The target is a DUF2442 domain-containing protein.

Target sequence: MKIIVDYNDSKSELKELKIHSAKYLADYAIRIKFNDGTEKVVDFKPFLSKSNHPSIKKYLDENKFSDFSLTDGNLNWNDYDLIFPIIDLYSGKIKE

Starting nanobody, numbered sequentially along the chain: EVQLVESGGRLVRTGGSLRLSCAASGFTGSIHFMGWFRQAPGKEREVVAAILRSSGKGWHADFVKGRFTISRDNAKNTVYLQMNSLKPEDTAVYYCAAQGGGAGDDFGLYWGQGTQVTVSS

Here is the predicted structure of the unmutated complex.
């Protein structure tokens, strides 16, 4: 994975991995386009469903989960109440 | 190389039925997402139906209201969209999309070339 090489120091065109755009698809999946031009579907359902933490499980309410914003190149739920490292979104580590 | 090949789009009358197929090849591992999107002229591409590995069952957008059914043949890496009770509003180019589950090249959304569906009044 070429982008991982770049996450401590940015090259001029790949300096820091950021989310360019994100759109809720369905069933806790978000379609994310990264600043390197790649596009990925990230499936959050396994993470949300397996959590025992009430502060995370509240996002099983699909209305709350789909109500995210993009702030400074990162996904932002309710003023950073829920945060994912961008590299984990890029690599798919949060699914399964 | 990953390839997605759609087929089945054609002209059909209002109330008619149509079945779309999308054959996927070139994935090195299992396919964790397969879905159908559509794009009408002047509109953004929108999801119609999807199958995610985590859910096991098809998900369908509200605007198809049980008229469309997504299904998958895992042995053939093929996804289908059965379209019933077609309306003129369903006129669009229908795109197949798929994504593998691993880190690396397969963890990226791949698109087919699209197949035109036209529903006449």
């Amino acid at each position: 994975m070429k982008i991982i090489v770049d996450y401590n120091d940015s090259k001029s065109e790949l300096k820091e991995l950021k989310i360019h755009s994100a759109k809720y698809l369905a069933d806790y999946a978000i379609r994310i386009k990264f600043n390197d031009g790649t596009e990925k579907v990230v499936d959050f359902k396994p993470f949300l469903s397996k959590s025992n933490h009430p502060s995370i499980k509240k996002y099983l309410d699909e209305n709350k989960f789909s109500d995210f914003s993009l702030t400074d190149g990162n996904l932002n739920w309710n003023d950073y109440d829920l945060i994912f490292p961008i590299i984990d979104l890029y690599s798919g580590k949060i699914k399964e | 190389e990953v390839q997605l090949v759609e087929s089945g789009g054609r002209l059909v009358r209002t109330g008619g039925s149509l079945r779309l197929s999308c054959a996927a090849s070139g994935f090195t591992g299992s396919i964790h997402f397969m879905g159908w999107f559509r794009q009408a002229p002047g509109k953004e591409r929108e999801v119609v139906a999807a199958i995610l590995r985590s859910s096991g069952k098809g998900w369908h957008a509200d605007f198809v209201k049980g008229r469309f059914t997504i299904s998958r043949d895992n042995a053939k890496n093929t996804v289908y969209l059965q379209m019933n009770s077609l309306k003129p509003e369903d006129t669009a180019v229908y795109y197949c999309a798929a994504q593998g589950g691993g880190a690396g090249d397969d963890f990226g959304l791949y698109w087919g070339q699209g197949t035109q569906v036209t529903v006449s009044s």

All structures here are computed, and every effect on binding is a prediction drawn from them, not a measurement.

The first step is Q99->K in the binder's CDR3, where the glutamine lies against target V41 and hydrogen bonds to its backbone. Predicted binding is sharply reduced, and the starting design remains the running best. The variant cannot be placed reliably on the target. A likely reason is that a longer, charged lysine cannot reproduce the fit of a neutral amide against that backbone.

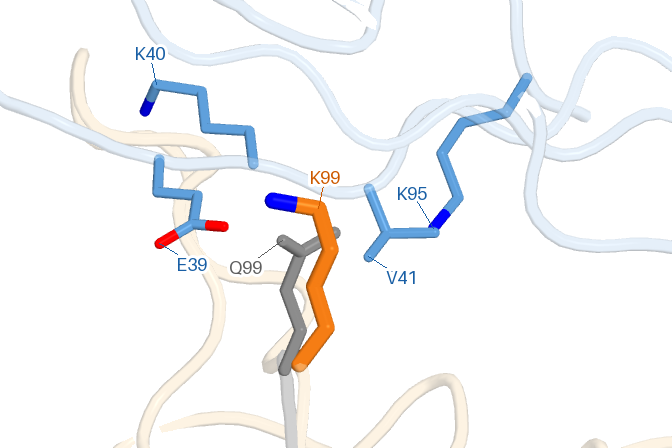
Q99->K laid onto the earlier design's pose near target E39, K40, V41 and K95, with the old side chain gray, the new one orange and target residues blue. Dashes in these pictures mark polar contacts in a single prediction; the discussion ignores those that don't recur across predictions.

G108->D changes a CDR3 glycine that only grazes target E39 and K40. Predicted binding is essentially unchanged, and the mutation is not kept. The aspartate forms a salt bridge with target K40, and the pose shifts: binder H32 and S55 gain hydrogen bonds to target D43 and D27, respectively. Meanwhile, binder F33 and V47 come away from target L25, and binder Q99 stops resting on target V41. The polar gains may simply offset the lost packing.

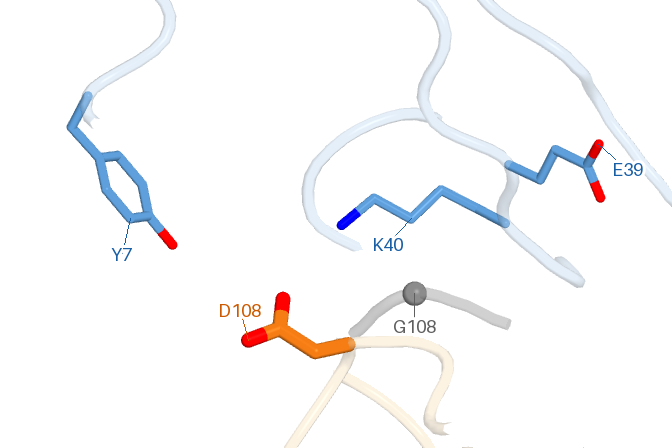
G108->D with target Y7, E39 and K40.

Also in CDR3, A103->G removes the methyl group from a residue in marginal contact with target S91. The modelled interaction gets stronger, and this variant becomes the running best. The glycine makes a main-chain hydrogen bond with the backbone of S91. Elsewhere, binder H32 gains a hydrogen bond to target D43, while binder L52 eases off target A29. Glycine's flexibility probably lets the loop bring its backbone closer to the target.

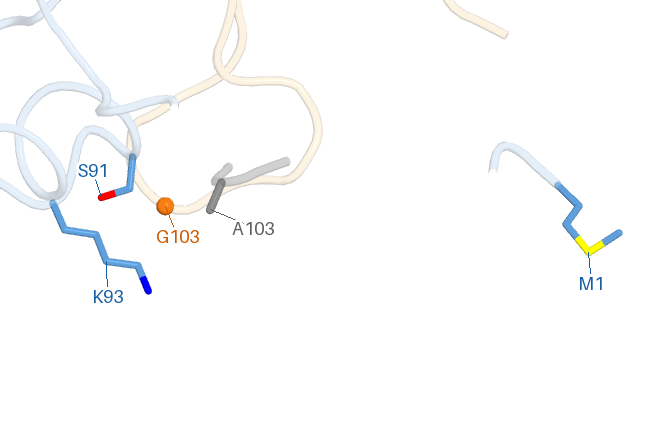
A103->G with target M1, S91 and K93.

With G103 in place, S54->H replaces a CDR2 serine that hydrogen bonds to target D43. The mutation is predicted to be tolerated, without a gain, so serine stays. Histidine bonds to the same aspartate, which suggests that either polar side chain can serve and that the larger ring adds little.

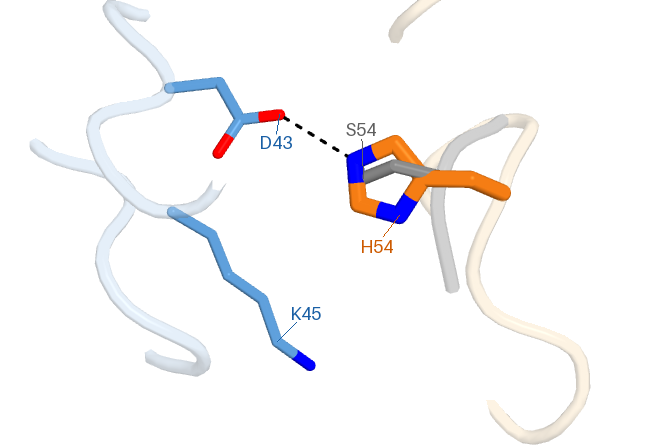
S54->H beside target D43 and K45.

The next step, L109->P, alters a CDR3 leucine that sits against target E39 and V41 and pairs its backbone with that of E39. The variant ranks far lower than the running best and is dropped. No dependable binding pose emerges. Proline lacks both leucine's reach and a backbone NH, so it plausibly disturbs the side-chain fit and the main-chain pairing together.

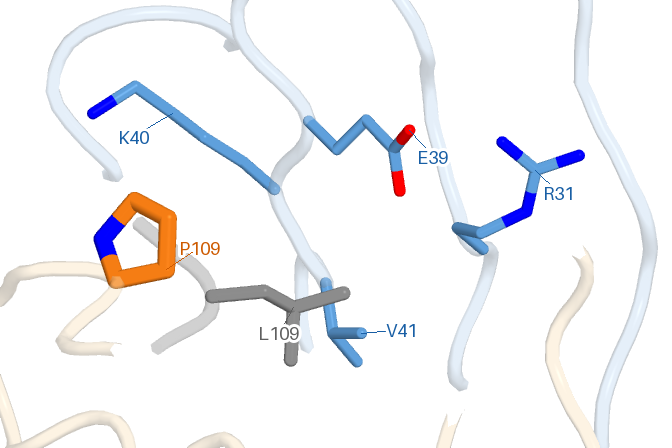
L109->P with target R31, E39, K40 and V41.

F107->Y adds a hydroxyl to a CDR3 residue that contacts target K40, V41, V42, Y90, S91 and G92 and hydrogen bonds to K40 through its own backbone. Predicted binding stays about the same, and phenylalanine is retained. Tyrosine still lies against target K40 and Y90 to G92, but its hydrogen bond goes to the backbone of V41. Binder L52 settles against target A29 and D43, and binder Q99 loses its contact with target K40. Either aromatic ring appears able to fill this site.

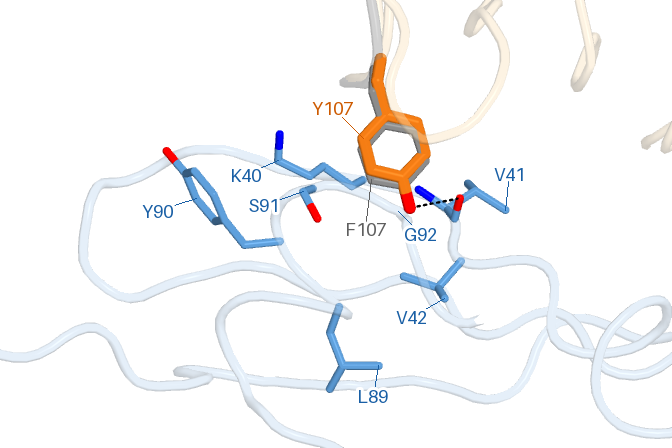
F107->Y among target K40, V41, V42, L89, Y90, S91 and G92.

Q99->I returns to the CDR3 glutamine, which in the running best touches target K40 and V41 and bonds to the V41 backbone. This mutation is predicted to be severely damaging and is discarded. The modelling yields no trustworthy complex. Isoleucine is branched close to the backbone and has no polar group, so, taken with lysine, it points to a need for glutamine's particular shape and hydrogen bonding.

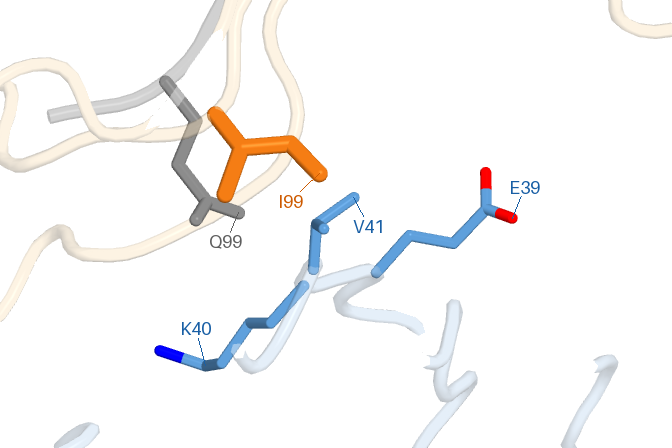
Q99->I laid onto the earlier design's pose, with target E39, K40 and V41.

In CDR2, S55->K puts a positive charge in place of a serine that hydrogen bonds to target D27. The modelled interaction gets weaker, and the running best stands. Despite the nearby acid, lysine finds no lasting partner on the target. Binder F37 and L52 gain contacts with target L25 and A29, respectively, while the bond from binder H32 to target D43 disappears. Lysine may be too long and mobile to replace serine's short-range bond.

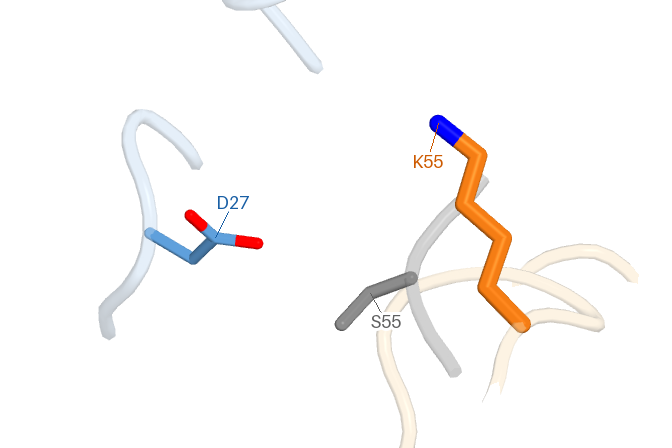
S55->K next to target D27.

L109->W places a large aromatic group at the CDR3 position where leucine meets target E39 and V41 and shares a backbone hydrogen bond with E39. Predicted binding is greatly reduced, so leucine stays. The variant has no well-defined position on the target. Tryptophan, unlike proline, keeps its backbone NH, which suggests that side-chain fit matters in its own right: the bulky ring may hold the two backbones apart.

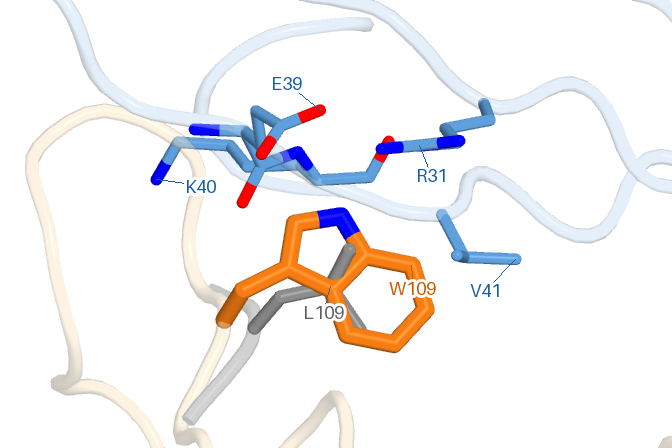
L109->W laid onto the earlier design's pose, with target R31, E39, K40 and V41.

L52->F enlarges a CDR2 leucine that only brushes target D27, A29 and D43. The design ranks lower and is set aside. The new ring does press against target A29, V41 and D43, but binder H32 loses its hydrogen bond to target D43 and binder F107 its contact with target V42. The extra bulk seems to win local contact at the cost of unsettling other parts of the interface.

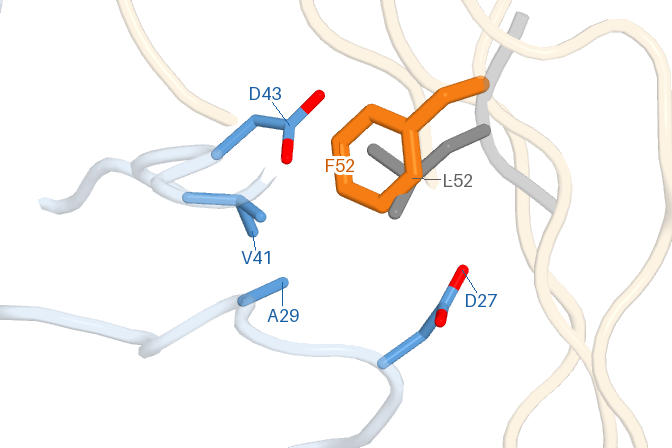
L52->F with target D27, A29, V41 and D43.

In CDR1, F33->L exchanges a ring that rests on target L25 and V41 for a smaller aliphatic side chain. The modelled interaction becomes much weaker, and the mutation is rejected. No credible pose is available to show what the leucine touches. Hydrophobicity alone appears insufficient here, perhaps because it takes a broad, flat ring to span the two nonpolar target residues.

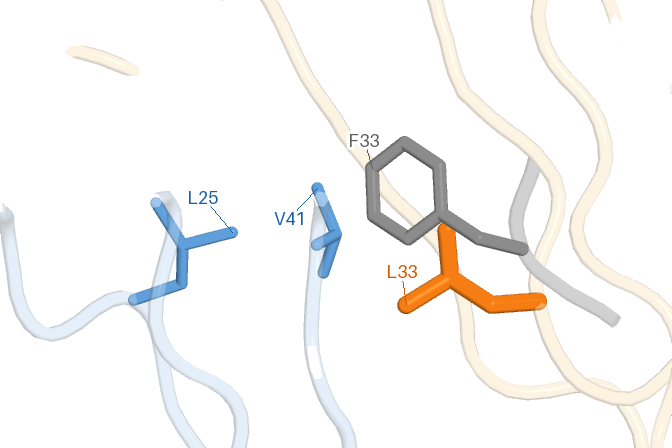
F33->L with target L25 and V41.

W59->M replaces a CDR2 tryptophan that leans on target A26. The substitution is predicted to be tolerated but offers no advantage, and it is not carried forward. Methionine keeps the contact with A26, and binder L52 picks up target A29. A flexible nonpolar chain can apparently cover this small target side chain about as well as the indole does.

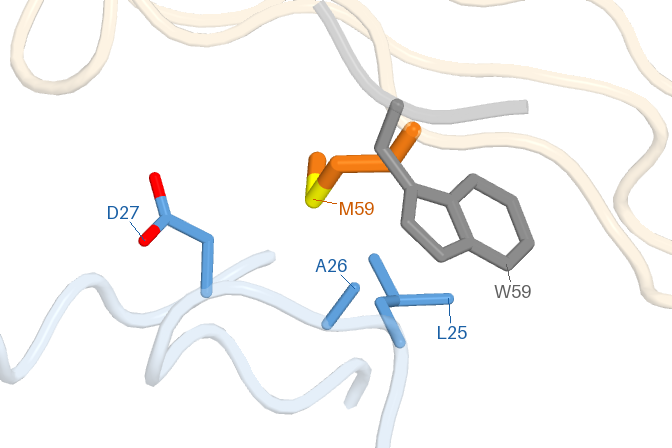
W59->M near target L25, A26 and D27.

Q99->D introduces a shorter, acidic residue where the CDR3 glutamine contacts target K40 and V41 and bonds to the backbone of V41. The variant ranks far below the running best and is not kept. Its placement on the target is uncertain. With a base, a hydrophobe and an acid all faring poorly, the likeliest reading is that this site depends on a neutral amide at glutamine's length.

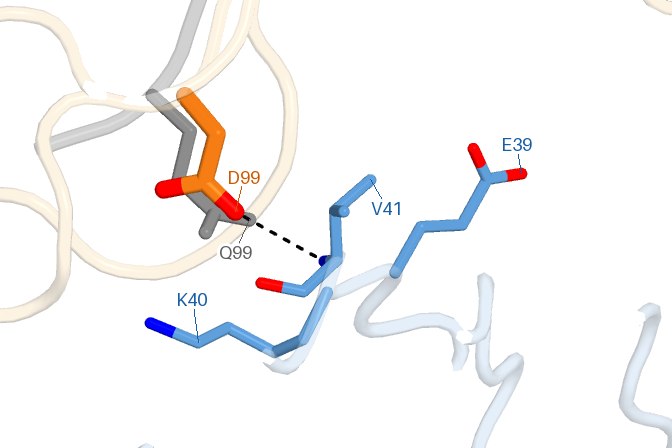
Q99->D with target E39, K40 and V41.

F107->A strips the ring from the CDR3 residue that bridges two target segments, K40 to V42 and Y90 to G92. Predicted binding is reduced, and phenylalanine stays. Alanine holds no consistent contact, and even the backbone bond to target K40 is gone. Binder L52 gains contacts with target A29 and D43, and binder S54 with target P46, while binder H32 loses its bond to D43. Since tyrosine is tolerated, the missing aromatic surface is the probable cause.

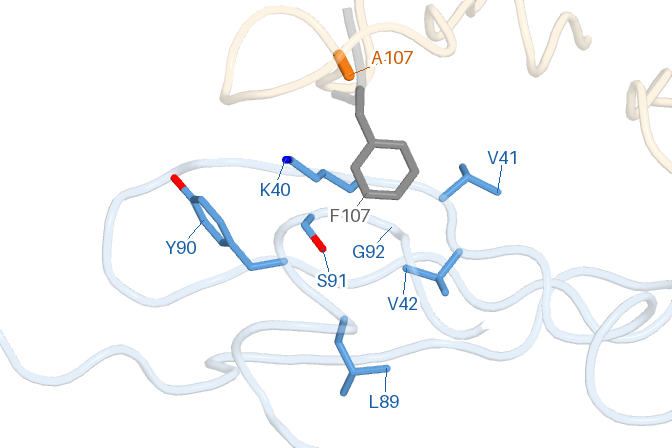
F107->A among target K40, V41, V42, L89, Y90, S91 and G92.

L109->K brings a positive charge to the CDR3 position where leucine lies against target E39 and V41, backbone bonded to E39. The change is predicted to be highly damaging and is dropped. No reliable complex is obtained, so there is no evidence of a salt bridge with the glutamate. Together with proline and tryptophan, this suggests a need for a medium-sized nonpolar side chain that permits backbone pairing.

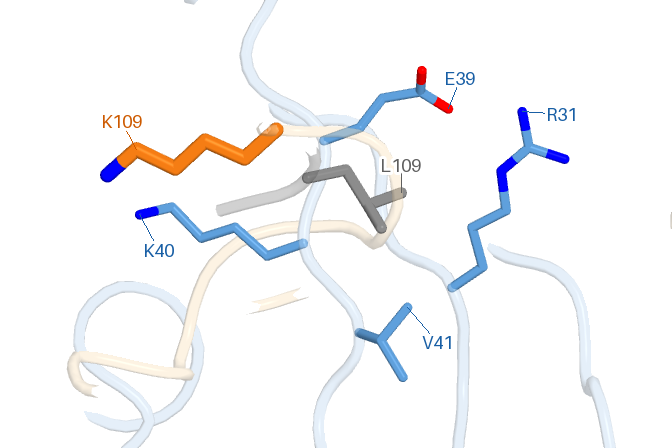
L109->K laid onto the earlier design's pose, with target R31, E39, K40 and V41.

H32->Y changes a CDR1 histidine that touches target D43 and hydrogen bonds to it. Predicted binding is improved, and Y32 joins G103 in the running best. Tyrosine gives up the hydrogen bond but lies across both V41 and D43 of the target. Binder framework residue R45 gains a salt bridge with target E39, and binder L52 and W59 reach target A29 and K23, respectively. Binder Q99 loses its contact with target K40, and binder G103 its backbone bond to target S91. The gain may come from the wider coverage of the larger ring and the accompanying adjustments, and the histidine's bond appears dispensable.

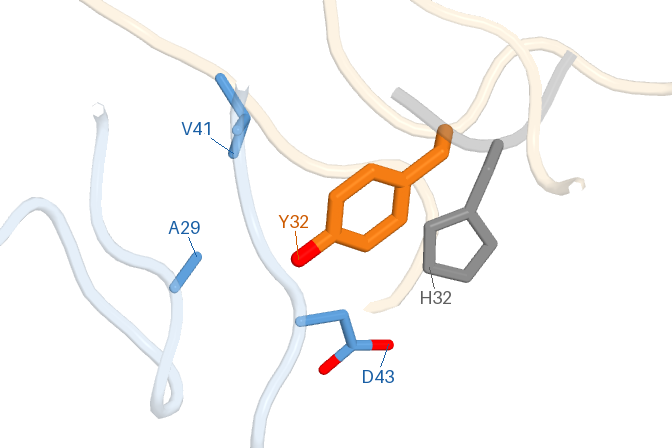
H32->Y with target A29, V41 and D43.

G104->E adds an acidic side chain to a CDR3 glycine that now makes a backbone-to-backbone hydrogen bond with target S91. The modelled interaction gets far weaker, and glycine is retained. The glutamate makes no persistent contact with the target, and binder F107 loses its backbone bond to target K40. The loop probably needs glycine's small size or conformational freedom to approach S91 so closely.

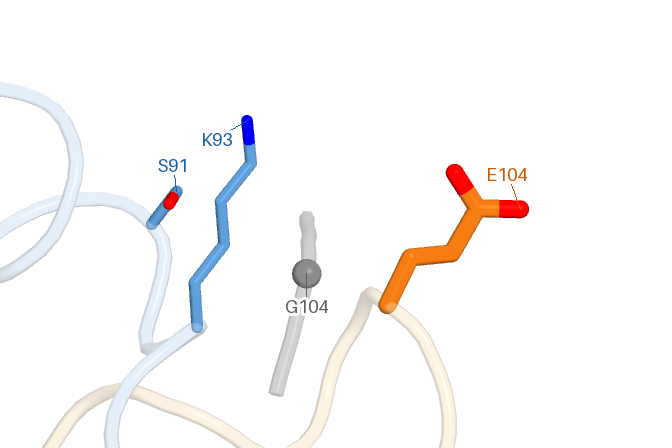
G104->E beside target S91 and K93.

The best design overall is A103->G + H32->Y. It ranks far higher than the starting nanobody, and its interface is predicted with moderate confidence.

Final sequence: EVQLVESGGRLVRTGGSLRLSCAASGFTGSIYFMGWFRQAPGKEREVVAAILRSSGKGWHADFVKGRFTISRDNAKNTVYLQMNSLKPEDTAVYYCAAQGGGGGDDFGLYWGQGTQVTVSS

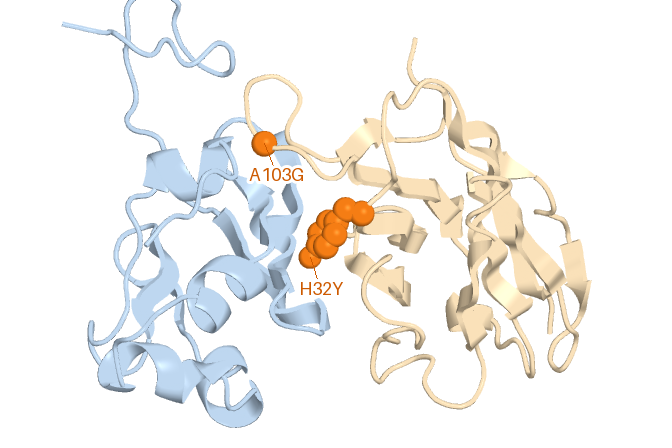
The whole final complex, with the target pale blue, the binder pale orange and the changed residues, Y32 and G103, as orange spheres.

The predictions favor a binder that engages target E39 to D43 through backbone hydrogen bonds and closely fitted side chains. In CDR3, this means glutamine at 99 for the backbone of target V41, leucine at 109 against target E39 and V41, and an aromatic ring at 107, phenylalanine or tyrosine, reaching across to target Y90 to G92. Glycines at binder positions 103 and 104 are favored near target S91, although only G104 bonds to it in the final model. In CDR1, the preference is for tyrosine at 32, over target V41 and D43, and phenylalanine at 33, across target L25 and V41. Binder framework residues F37, R45, V47 and W111 add contacts with target L25, R31 and E39, but their importance is untested.

CDR2 is predicted to be more permissive, accepting histidine at 54 and methionine at 59, though leucine is preferred to phenylalanine at 52 and serine to lysine at 55. The predictions argue against replacing binder Q99, L109 or G104, and against removing the ring at 33 or 107. They also give no support to adding a charge merely because an opposite one lies nearby: none of the added charges improves predicted binding, even where a salt bridge forms.